The target is a RidA family protein from Actinomycetes: MSTGAREDHAAPHATRAPHATRVRVTAEPDWYESAGISLGIRVGGLVFTSGQAPVDERGATVGAGDFEAQARRALANLATVLGRAGSGLDRLVKLTVFVTDMAHQDVFARLRAEYYVAPFPAESFVQVAALADPAWLIEIEAIGAVE

The starting design is a 64-residue minibinder: MTDEEAEAVLEEIRKDYKIISPSRNRKGQPRLIVRDKKTGEKRVIYISEDVPEYKLRRLMRDGS

Computed backbone of the complex, before any changes:
Amino acid sequence: MSTGAREDHAAPHATRAPHATRVRVTAEPDWYESAGISLGIRVGGLVFTSGQAPVDERGATVGAGDFEAQARRALANLATVLGRAGSGLDRLVKLTVFVTDMAHQDVFARLRAEYYVAPFPAESFVQVAALADPAWLIEIEAIGAVE
Amino acid sequence: MTDEEAEAVLEEIRKDYKIISPSRNRKGQPRLIVRDKKTGEKRVIYISEDVPEYKLRRLMRDGS
Repeated sequence: MSTGAREDHAAPHATRAPHATRVRVTAEPDWYESAGISLGIRVGGLVFTSGQAPVDERGATVGAGDFEAQARRALANLATVLGRAGSGLDRLVKLTVFVTDMAHQDVFARLRAEYYVAPFPAESFVQVAALADPAWLIEIEAIGAVE
Repeated sequence: MTDEEAEAVLEEIRKDYKIISPSRNRKGQPRLIVRDKKTGEKRVIYISEDVPEYKLRRLMRDGS
């Protein structure tokens, strides 16, 4: 659908987007509610997501010990949050992918080929000493465009 | 729509496409990112707004 590129709401005046009003991205159920973290924040035509961990809708880890299962779940959670904001994996601007073992980079490269859409997002892929739950092998945060 | 009707919509799409991910535009209209099985090309298609959101959320969990 090509309607977004020609919609009048794109006018570049202060009256169209005069301030940094932040809108919380919500879901039901919300897997980060008990942690006191928003799934994402939409501001100025962009959505900024929390780092998405490989958790189910109750916040329980899925795919323990299985990097690919965890990466797929983190991407699925990310796609849900982006969609709730009026975005999607087809509108990624920037991602940061945190892993606990760089050996997984080739697995993630295959997932990029499966899920990423041109123009491809900017990305950092980094190994960290730990994530908030020791069972998490991956966490992904992103900035998406809302059009 | 009923769960059965929603599954039928998705099954029809899967005849020609691998479903990659749900998406939405700014107006909240649901879309799917799909890969055409014949050409391998990824594209975006619009789907009925009546497909329940929980089914869209599950598309990446169960494969497509």

The site includes a target helix running through A76, A79, T80, G83 and R84, the following loop from G86 to R91, and a patch around Y115. The binder meets it mainly with three strands and its second helix. Every structure and binding outcome here is computed rather than measured. Each mutant is made from and compared with the current lead, initially the starting design.

Q: Is S23Q+R31H predicted to hurt binding?

A: Yes, predicted binding suffers greatly. Binder S23, on the first strand, hydrogen bonds to target D90 and the S87 backbone, while binder R31, on the second, forms a salt bridge with D90. The mutant cannot be placed reliably. Glutamine may be too long, and histidine too short and weakly charged, to keep these bonds.

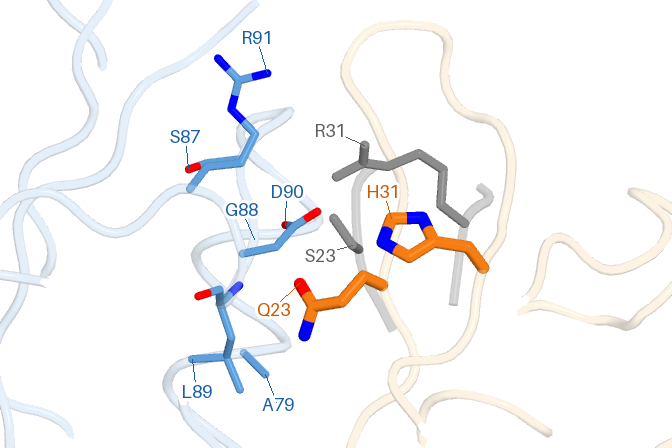
S23Q+R31H near target S87, D90 and R91, with old side chains gray, new ones orange and target residues blue. Each close-up shows one of several predicted models, with close polar atoms joined by dashes; only those that persist from model to model count as bonds in the text.

Q: What is the expected outcome of R26Q+R57H relative to the current lead?

A: Binding is expected to be severely impaired. Binder loop residue R26 rests against target V146 and E147. Binder R57, on the second helix, touches target T80 and hydrogen bonds to the E28 backbone. Shorter side chains may not reach these partners, but no dependable complex emerges to show which change matters.

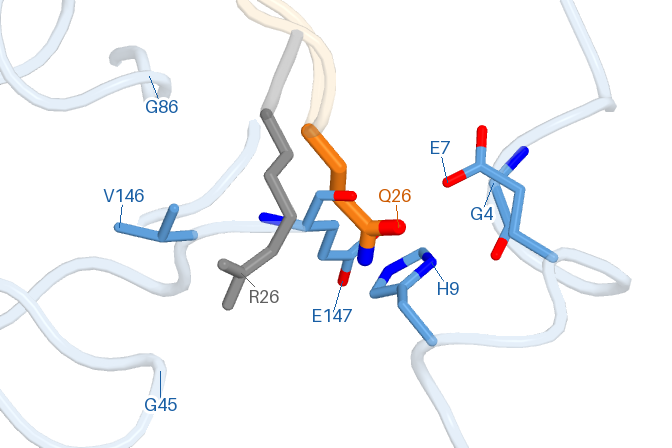
R26Q overlaid on the earlier pose, near target V146 and E147.

Q: Does R57Y+M60I improve or worsen predicted binding?

A: It worsens it in the prediction. Binder Y57 touches target T80 and G83 but lacks arginine's bond to E28. On the same binder helix, I60 keeps methionine's contacts with target A76, A79 and Y115 but loses L75 and L89, perhaps because branched isoleucine has less reach. Binder R24 and R26 also lose target G83 and V146, respectively.

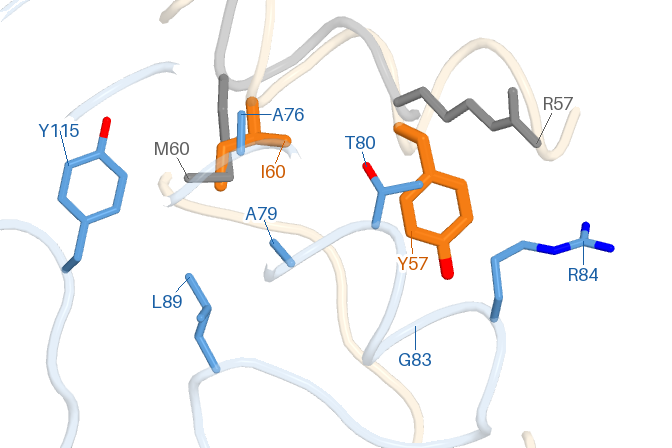
R57Y+M60I near target A76, A79, T80, G83 and Y115.

Q: What happens to binding with R31Y+K42R?

A: Modelled binding gets much weaker, with no reliable placement. Tyrosine cannot reproduce binder R31's salt bridge to target D90. Binder K42, on the third strand, hydrogen bonds to the target backbone at A113, E114 and Y116, an arrangement that may suit lysine's compact tip better than arginine's broad one. Either change could be responsible.

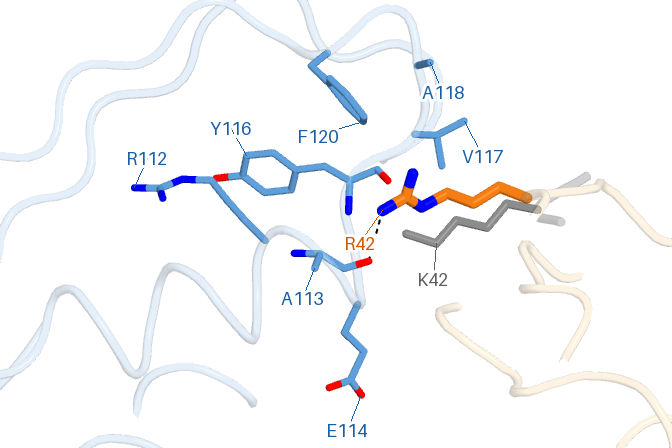
K42R near target A113, E114 and Y116.

Q: In short, what is the expected effect of S21F+S64R?

A: It is expected to diminish binding sharply. Binder S21, on the first strand, only grazes target A79 and L89, and the binder's terminal S64 has no lasting contact. The mutant's position on the target is uncertain, and these sparse contacts do not explain the loss.

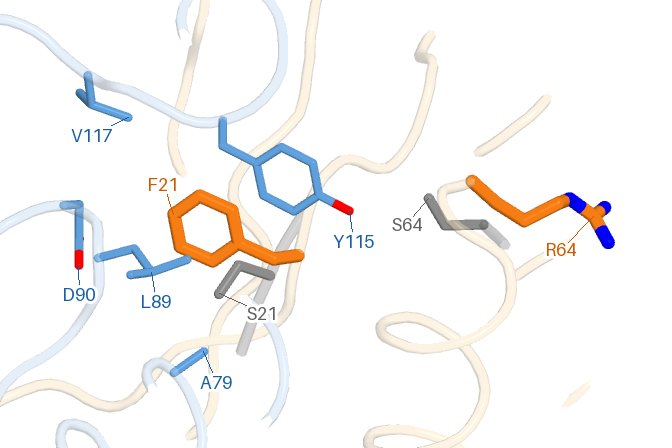
S21F+S64R with target A79, L89, D90 and Y115.

Q: Is S21Y+R24Y predicted to hurt binding?

A: No, it is predicted to help, and this mutant becomes the current lead. Binder Y21 lies against target L89, D90 and Y115 and hydrogen bonds to the backbones of the latter two. Along the same strand, Y24 keeps arginine's contact with target G83 and backbone pairing with S87, adding contact with G86 and a backbone hydrogen bond to R91. Elsewhere, binder I33 loses target L89, and binder R26 leaves target E147 and sits near the positive target R42.

The Y21 hydroxyl offers bonding that phenylalanine lacks, and glycines leave room for a ring like Y24's. Both may contribute, but neither change is tested alone.

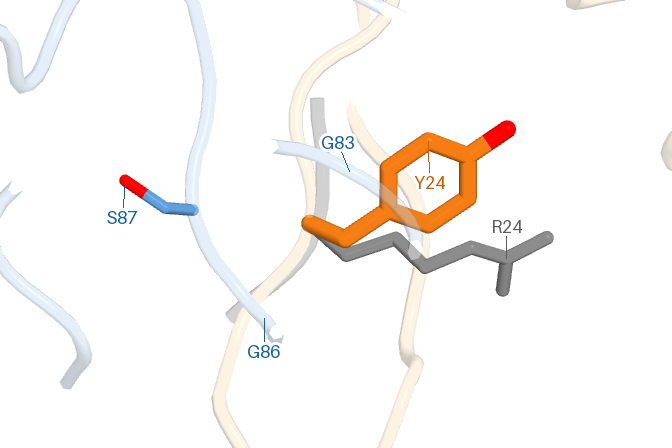
R24Y near target G83, G86 and S87.

Q: How is R26E+P52A expected to compare with the current lead?

A: Predicted binding is greatly improved, and both changes are carried forward. Binder E26 only brushes target R91, V146 and E147, but reversing the charge plausibly relieves repulsion from target R42. Binder position 52 makes no steady contact before or after, though alanine may alter how the second helix settles. Their contributions cannot be separated.

The binder also shifts on the target. Its L56 now meets target G83, and its L59 meets A76 and A79. Binder R57 leaves target T80, while binder M60 leaves target L75 and A76 and now lies against E28, P29, W31 and T80.

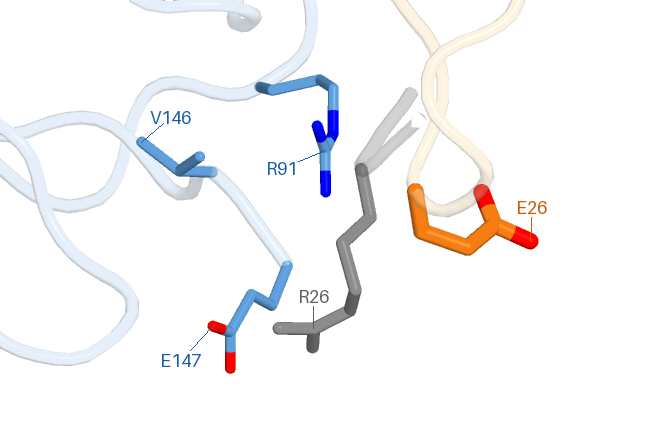
R26E near target R91, V146 and E147, with the earlier binder overlaid on the mutant's pose.

Q: Would R35V+K42N improve or worsen binding?

A: It greatly worsens predicted binding and leaves no trustworthy complex. Binder R35, on the second strand, only skims target A113 and E114, whereas binder K42 bonds to the backbone there. Asparagine is neutral and shorter than lysine, so losing that anchor is a plausible cause.

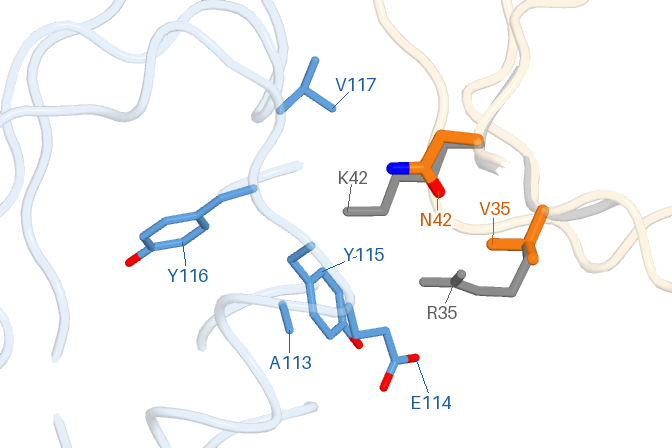
R35V+K42N overlaid on the earlier pose, near target A113, E114 and Y116.

Q: What happens if we go with S23M+N25W?

A: Computed binding falls steeply, and the binder cannot be placed with confidence. Methionine removes the hydroxyl through which binder S23 bonds to target D90. Binder N25, on the same strand, lightly touches target G86, R91 and V146, where tryptophan may be too bulky. Both replacements tried at 23 fit a need for a small polar residue, though neither comes alone.

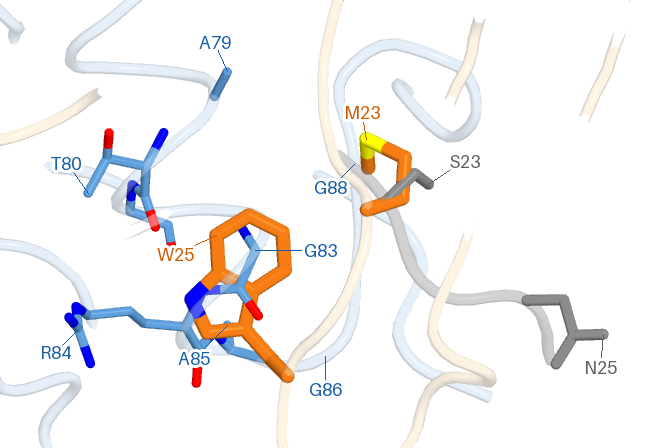
S23M+N25W overlaid on the earlier pose, near target G83, G86 and G88.

Q: Briefly, what effect should we expect from Y24R+R61D?

A: Binding is expected to diminish greatly. Back at binder position 24, arginine keeps the backbone bonds and the contact with target G86, but loses G83. On the second helix, binder R61 lies against target E57, and aspartate puts a negative charge beside that acid. Repulsion and lost ring packing may both count.

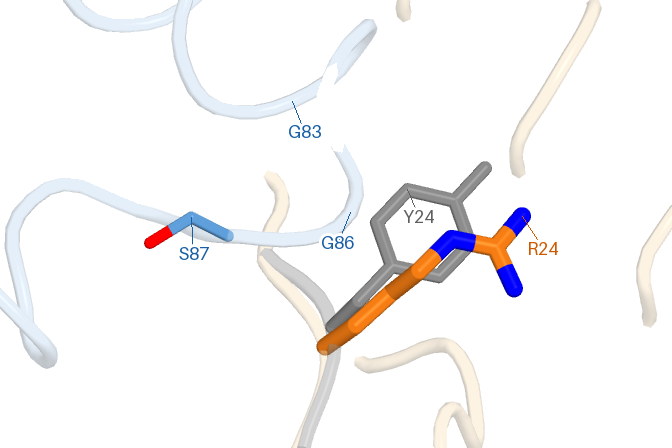
Y24R near target G83, G86 and S87.

Q: Is R35V+L59N predicted to hurt binding?

A: Yes, predicted binding is weaker. Binder L59 covers target A76, A79 and T80, which the polar N59 hardly reaches, and binder M60 loses T80 too. Binder V35 gives up only a glancing contact, so poorer nonpolar packing between the helices seems the likelier cause.

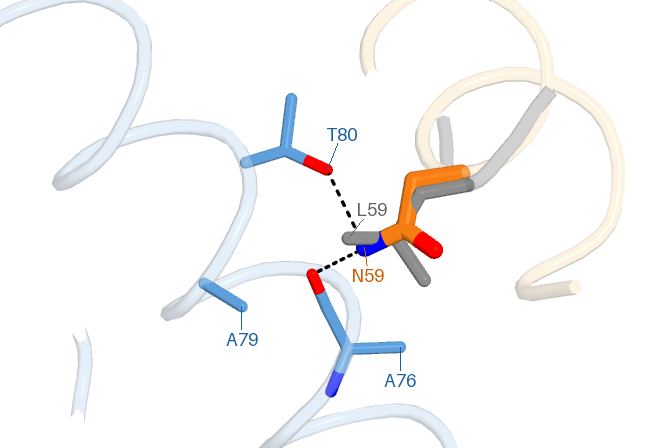
L59N near target A76, A79 and T80.

Q: What is the expected outcome of N25E+M60K against the current lead?

A: Binding is predicted to be badly impaired, with no credible bound arrangement. Binder N25 has little contact to lose, but binder M60 nestles against target E28, P29, W31 and T80. Lysine would bring a charge into that partly nonpolar patch, near target R73. Harm from the new glutamate cannot be excluded.

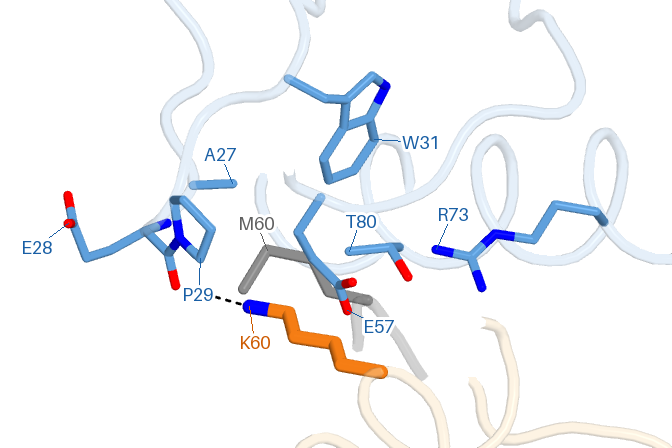
M60K near target E28, P29, W31, R73 and T80.

Q: Does Y24K+L59Q improve or worsen binding?

A: It worsens modelled binding by a wide margin. Like arginine, lysine at binder position 24 preserves the backbone bonds but loses target G83. Binder Q59 trades leucine's packing for hydrogen bonds to target T80 and the A76 backbone. Such bonds compete with water and may not repay the lost nonpolar contact.

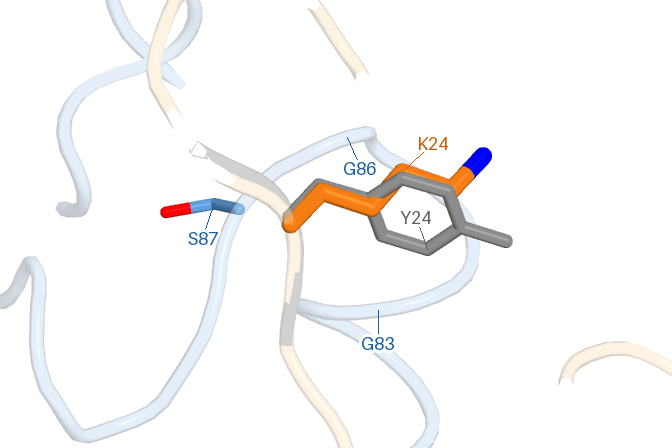
Y24K near target G83, G86 and S87.

Q: What happens to binding with M60W+G63N?

A: It is predicted to get far weaker. Binder W60 rests on target R73 instead of methionine's patch around P29 and W31, suggesting that the rigid ring does not fit there. Binder N63, in the tail, loses glycine's faint contact with target R73 and A76, and binder R61 parts from target E57.

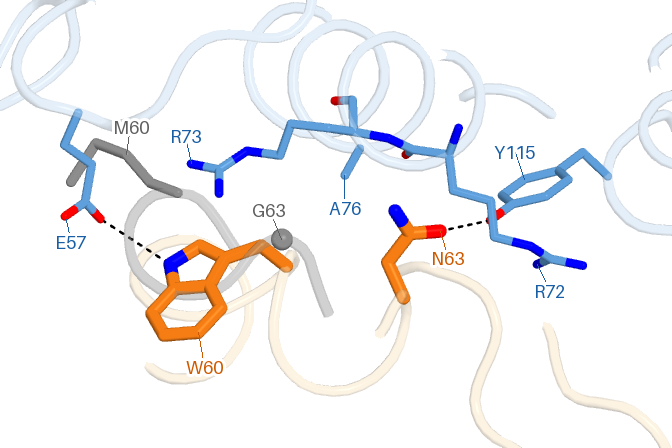
M60W+G63N near target E57, R73 and A76, with the earlier binder overlaid on the mutant's pose.

Q: What is the expected effect of L56R+D62E?

A: A large loss of binding is expected, and the mutant's placement is unresolved. On the second helix, binder L56 sits against target G83, while binder D62 scarcely meets target R73. Arginine at 56 would replace a nonpolar contact with a positive charge near target R84, which may matter more than lengthening the acid.

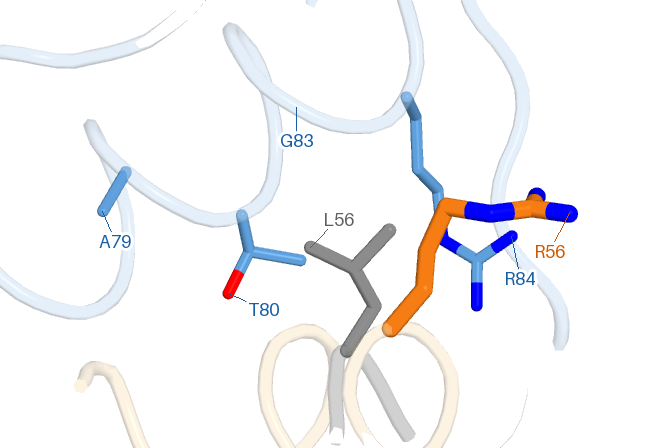
L56R overlaid on the earlier pose, near target G83 and R84.

Q: Is Y21R+I33Y predicted to hurt binding?

A: Yes, predicted binding drops heavily, with no convincing complex. Arginine removes the ring and hydroxyl that binder Y21 sets against target L89, D90 and Y115. Binder I33, on the second strand, also touches target D90, and tyrosine might crowd that spot. Either or both could explain the loss.

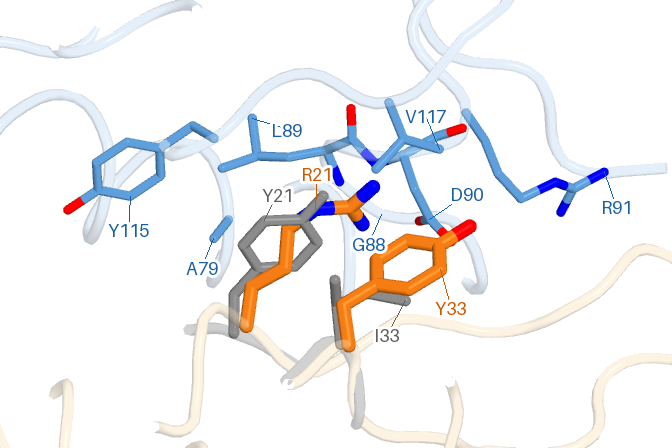
Y21R+I33Y overlaid on the earlier pose, near target L89, D90 and Y115.

The best design overall carries S21Y+R24Y+R26E+P52A. Its interface is modelled with confidence, and it is predicted to bind far better than the start.

Its sequence is: MTDEEAEAVLEEIRKDYKIIYPSYNEKGQPRLIVRDKKTGEKRVIYISEDVAEYKLRRLMRDGS

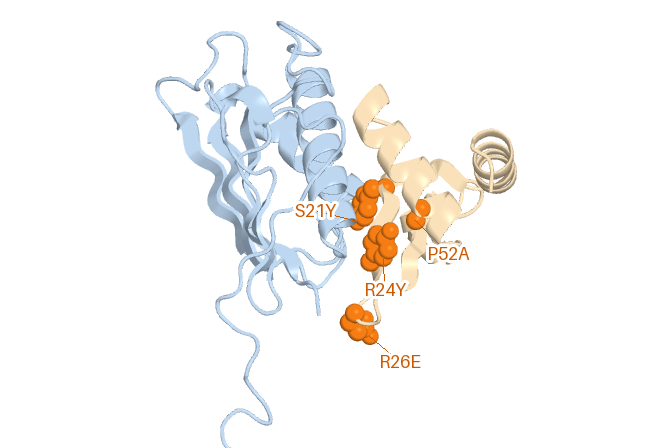
The final complex, with the target pale blue, the binder pale orange and side chains that differ from the start as orange spheres.

Because the changes come in pairs, preferences at single positions remain inferences. On the binder's strands, the predictions favor tyrosine at 21, packing and hydrogen bonding around target D90 and Y115, and tyrosine at 24, covering target G83 and G86 while its backbone pairs with S87. They favor surrounding target D90 with the binder's small polar S23, positive R31 and aliphatic I33, and keeping lysine at 42 for the target backbone around E114. Glutamate at binder position 26, together with alanine at 52, is preferred to the original arginine and proline.

On the binder's second helix, the predictions favor leucines at 56 and 59 against the small residues of the target helix, and flexible methionine at 60 beside target P29 and W31. Complementary charges flank them, with binder R61 by target E57 and the untested binder E53 by target R84. They disfavor polar or charged residues on this nonpolar face, branched or bulky replacements at 60, like charges facing across the interface, and changes that give up the bonds to target D90 or the backbone around E114.